A binder for this site on a grass (Poaceae) peptidylprolyl isomerase faces a mixed chemical problem: it must cover hydrophobic side chains on the strands while accommodating arginines, prolines and exposed backbone in the neighbouring loops. All structures and binding effects here are predictions, made by scoring modelled interfaces, and none is measured.

Target: MVSELLKTRFEVAQQQANTKGMEQEQDVVLPNGIRHYEMRVGGSDVPRTGDLVVIDLQGRVAGSGREAFVDTFGDGKRPLALVMGSRPYTRGMCEGVEYVLRSMRAGGKRRVVVPPGLAFGDDGADFGEEHVQIPPGATLEYVVQVDKVSIAPA

Starting binder, a 65-residue minibinder with two helices: QSEEEREELRELYAEAEEMKDLAAEELEEMKKLYPDGSQRGMERRYERHKRFFERQMEEIEAALQ

Mutations always refer to the binder. Each step is compared with the parent sequence, the best design up to that point.

## Step 1

Q: What does E26L+F53M do?

A: The variant is far inferior by the score. In helix 1, E26 forms salt bridges with target R78 and R91 and a hydrogen bond to the target's A81 backbone; leucine keeps only a nonpolar contact with A81. In helix 2, residue 53 leaves target L52 and S150 for F10, and the pose shifts. Either mutation could contribute.

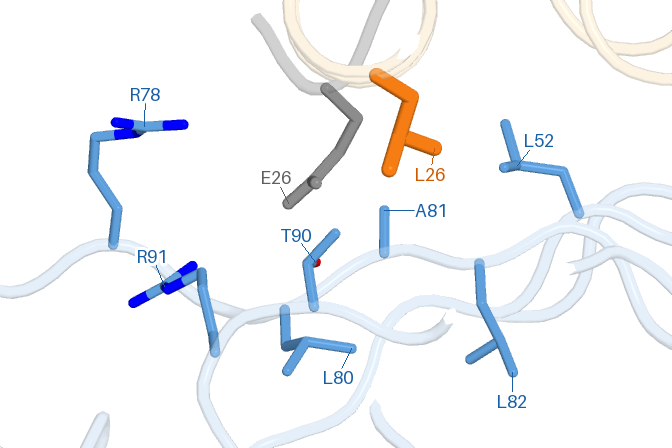
E26L near target R78, A81 and R91, with the old side chain gray, the new one orange and target residues blue. Only one of the repeated predictions is pictured each time, with dashes for its possible hydrogen bonds; the discussion ignores those that don't recur across predictions.

## Step 2

Q: How does Y46W fare in helix 2?

A: By the score, it is inferior. Tryptophan retains tyrosine's contacts with target L82 and V83 and adds L52 and A81, but loses the hydrogen bond to the V83 backbone. Extra hydrophobic surface apparently cannot replace that polar anchor.

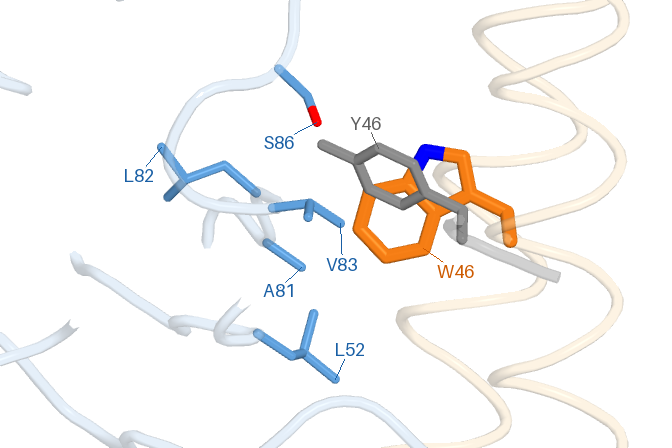
Y46W beside target L52, A81, L82 and V83.

## Step 3

Q: What follows from E26N?

A: The result is inferior by the score. Shorter and neutral, asparagine only grazes target A81. Both salt bridges and the backbone hydrogen bond disappear without replacement, which probably explains the cost.

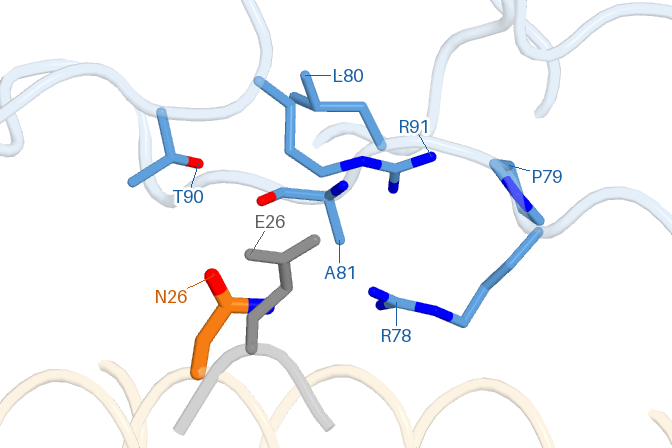
E26N near target R78, A81 and R91.

## Step 4

Q: What about E26L alone?

A: It scores as inferior. Leucine rests against target A81 and L82 but cannot hydrogen-bond, and binder L22 and E25 lose packing against target R78. The milder penalty than in step 1 suggests that F53M added harm there.

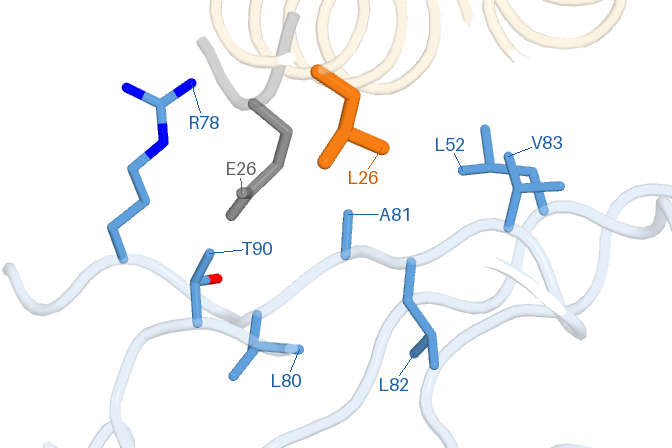
E26L with target R78, A81 and L82.

## Step 5

Q: Does L12M matter in helix 1?

A: The score is essentially level, and the parent sequence stays. Methionine trades leucine's contacts with target L5 and R9 for one with L6, seemingly an even exchange between similar nonpolar side chains.

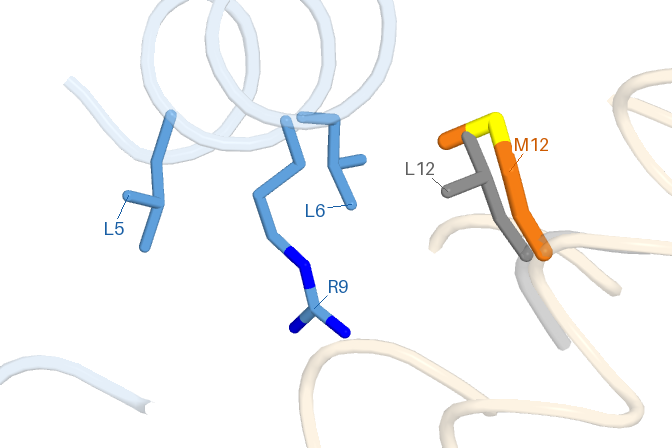
L12M among target L5, L6 and R9.

## Step 6

Q: How does E11D+E15K compare?

A: This helix 1 pair is inferior by the score. Both glutamates form salt bridges with target R9, and E15 also pairs with target K148. The shorter D11 holds no lasting contact, while K15 merely brushes target F10. Reversing a charge beside basic residues is a plausible cause, though it is not tested alone.

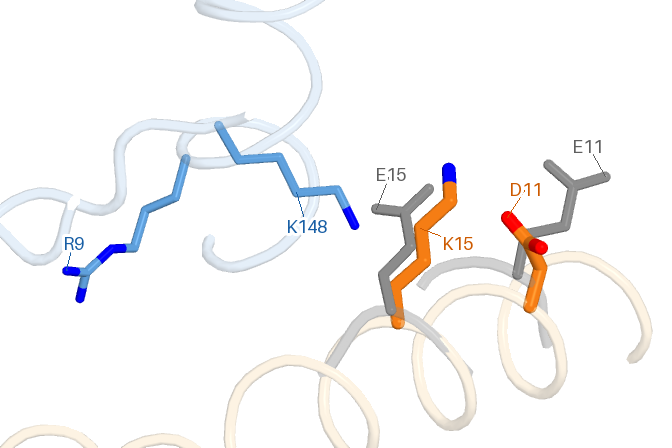
E11D+E15K near target R9 and K148.

## Step 7

Q: What comes of E5A+R48N+E59N?

A: The score rates it inferior to the parent sequence. Binder residues 5 and 59 let go of target L6 and M1, respectively. In helix 2, R48 hydrogen-bonds to the backbone of target P153 and A154, whereas asparagine scarcely reaches P153. Lost reach may matter, but the three effects are inseparable.

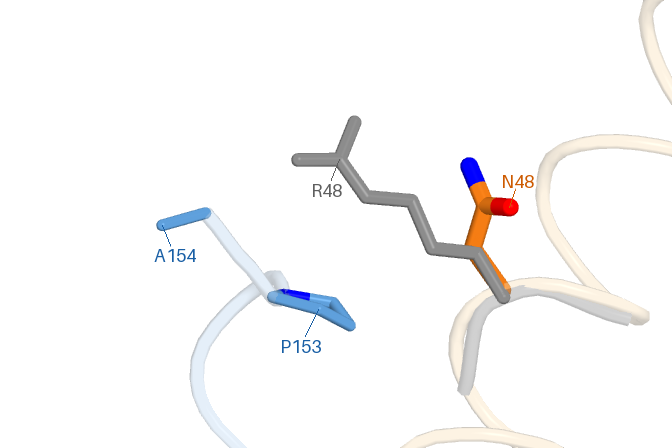
R48N beside target P153 and A154.

## Step 8

Q: And M19E+R48Q+Q56N?

A: It is far inferior by the score, with no reliable binding pose. In the parent sequence, M19 lies against target V54 and K148, R48 holds the target's C-terminal backbone, and Q56 grazes target M1 and L5. A charge beside valine could be costly, as could shortening residue 48, but without a pose this is conjecture.

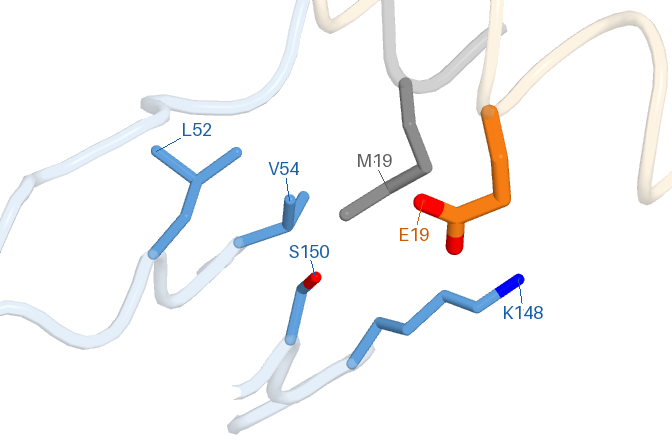
M19E, laid onto the earlier design's pose, near target V54 and K148.

## Step 9

Q: What is the effect of H49M in helix 2?

A: Methionine is inferior by the score. It still touches target L52 and P153, but gives up histidine's contact with D51 and hydrogen bond to the G50 backbone. This position appears to need polar bonding as well as bulk.

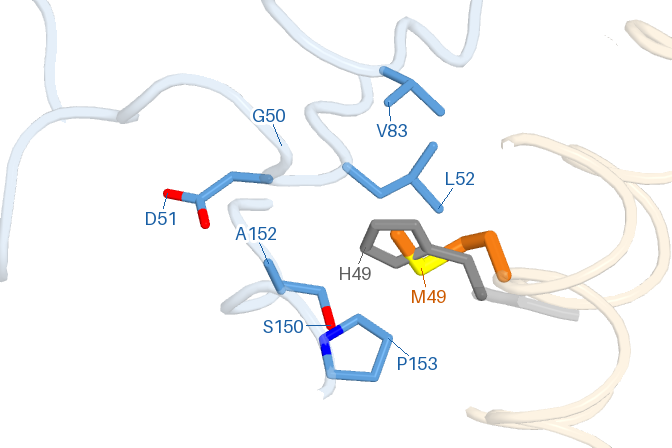
H49M with target G50, D51, L52 and P153.

## Step 10

Q: Where does S2T+E26S+F52Y lead?

A: It is superior by the score and becomes the parent sequence. Serine gives up the salt bridges but, unlike leucine or asparagine, keeps the hydrogen bond to the target's A81 backbone, hinting that this bond matters more than charge. Binder Y52 sits against target P153 as phenylalanine did, and residue 2 stays off the interface. Binder E29 and Y46 gain contacts with target T90 and L52, respectively. No single mutation can take the credit.

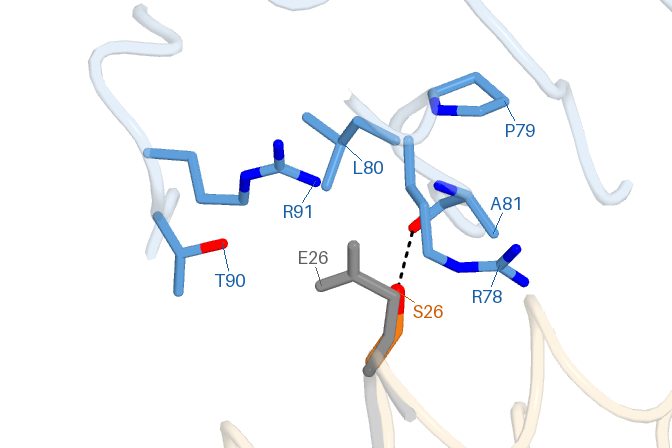
E26S near target R78, A81 and R91.

## Step 11

Q: What happens with L9W+Y46Q?

A: By the score it is far inferior, and no dependable pose emerges. In the parent sequence, L9 meets target V2 and L6, while Y46 covers target L52, L82 and V83 and bonds to the V83 backbone. Crowding at position 9, loss of the ring at 46, or both may be responsible.

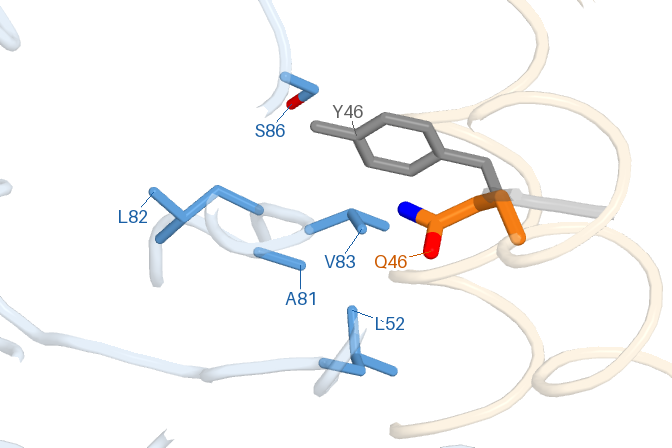
Y46Q beside target L52, L82 and V83.

## Step 12

Q: How does E18V fare in helix 1?

A: Valine is superior by the score and is carried forward. It replaces a salt bridge to target R78 with only a glancing contact, while binder S26 gains a hydrogen bond to target R91. Exposed salt bridges can be worth little, since water competes for both charges, but the contacts do not clearly explain the gain.

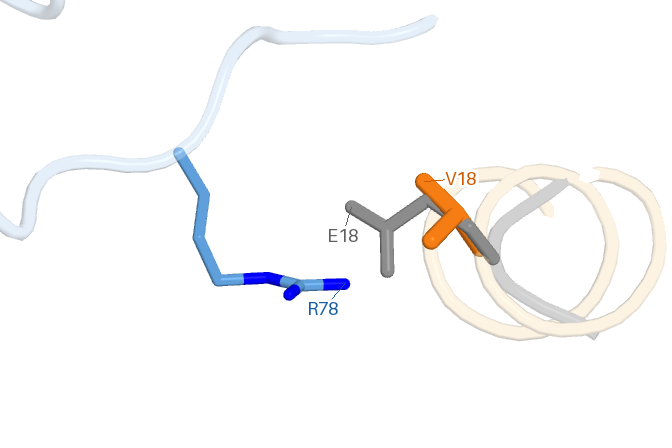
E18V beside target R78.

## Step 13

Q: What does E15D+M19F bring?

A: The pair scores as far inferior. The salt bridge from residue 15 moves from target R9 to K148, and phenylalanine touches target V54 and K148 just as methionine does. These contacts hardly explain so large a drop; a rigid ring might fit less well than flexible methionine.

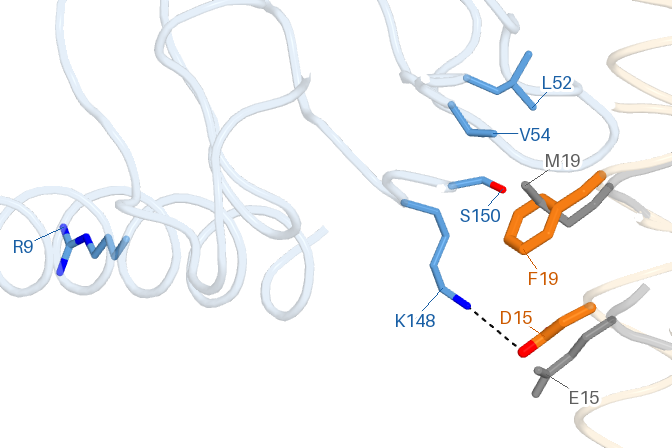
E15D+M19F near target R9, V54 and K148.

## Step 14

Q: How about V18E+E29A+L33E?

A: The combination is inferior by the score. E18 regains its salt bridge to target R78, but alanine loses E29's packing against target T90 and R91, and E33 only skims the T90 that leucine covered. Binder S26 also loses its bond to target R91. Reversing step 12 may account for the decline, so the cost of uncovering this loop is uncertain.

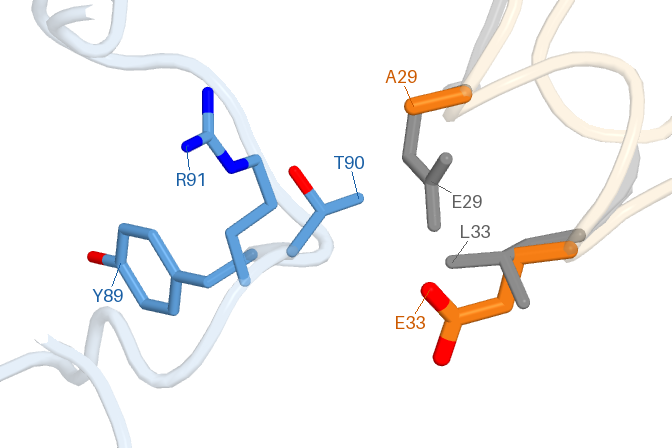
E29A+L33E beside target Y89, T90 and R91.

## Step 15

Q: Does E8R+E59K make a difference?

A: The two designs are about equal by the score, so the parent sequence is kept. Residue 8 loses its salt bridge to target R9, and residue 59 its contact with target M1. Tolerance of both charge reversals suggests that these contacts are peripheral.

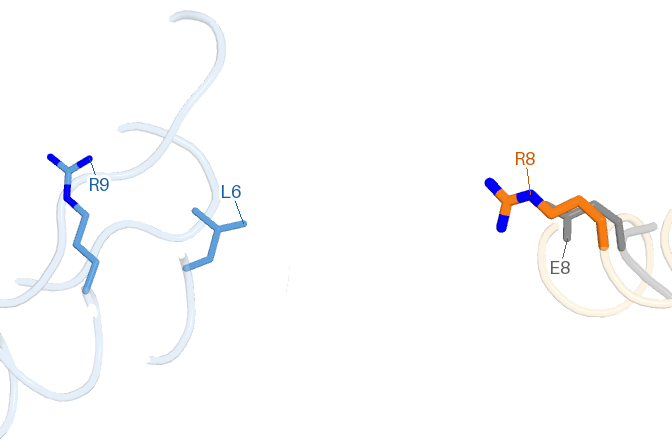
E8R near target L6 and R9.

## Step 16

Q: What results from E25D+M42A?

A: The variant is superior by the score, and both mutations are kept. Aspartate preserves the salt bridge from helix 1 to target R78. In helix 2, alanine only brushes target S86, where methionine packed, while binder R45 now packs against S86 and binder L22 against target R78. Shorter side chains may let their neighbours settle closer, though neither mutation is isolated.

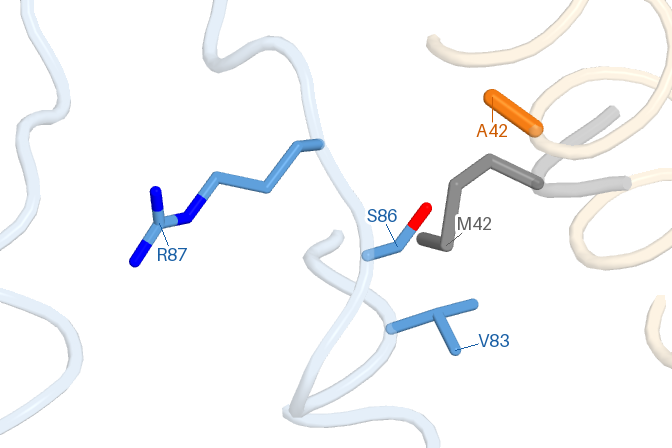
M42A near target V83, S86 and R87.

## The resulting design

The best design carries S2T+E18V+E25D+E26S+M42A+F52Y. It is far superior to the start by the score, and its interface is predicted with confidence.

Final sequence: QTEEEREELRELYAEAEVMKDLAADSLEEMKKLYPDGSQRGAERRYERHKRYFERQMEEIEAALQ

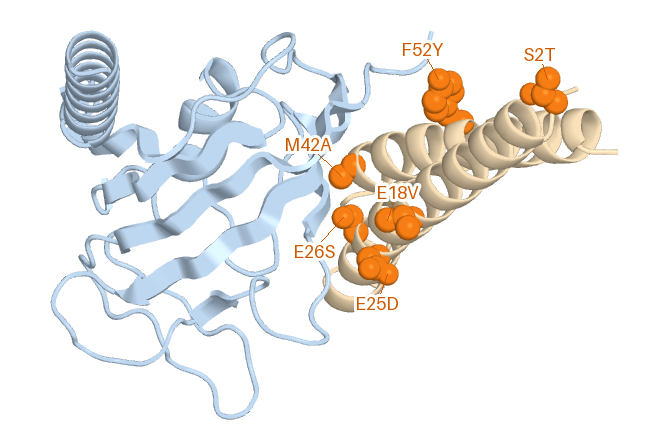
The whole final complex, with the target pale blue, the binder pale orange and side chains that differ from the start as orange spheres.

## What this target wants

The predictions favor side chains that hydrogen-bond to the target's backbone: binder S26 to A81, Y46 to V83, H49 to G50 and, less directly tested, R48 to P153 and A154. Around these, binder M19 and L22 cover target V54, Y46 and F53 cover target L52, and an aromatic ring at 52 meets target P153. Acids at binder positions 15 and 25 pair with target K148 and R78, while binder E29 and L33 cover target T90.

Salt bridges are not uniformly valuable: valine is preferred to glutamate at binder position 18, and positions 8 and 59 tolerate charge reversal. The predictions argue against leucine or asparagine at 26, tryptophan at 46 and methionine at 49, each of which forfeits a backbone hydrogen bond. Changes at 15, 19 and 48 also call for caution, although they were tried only in combinations.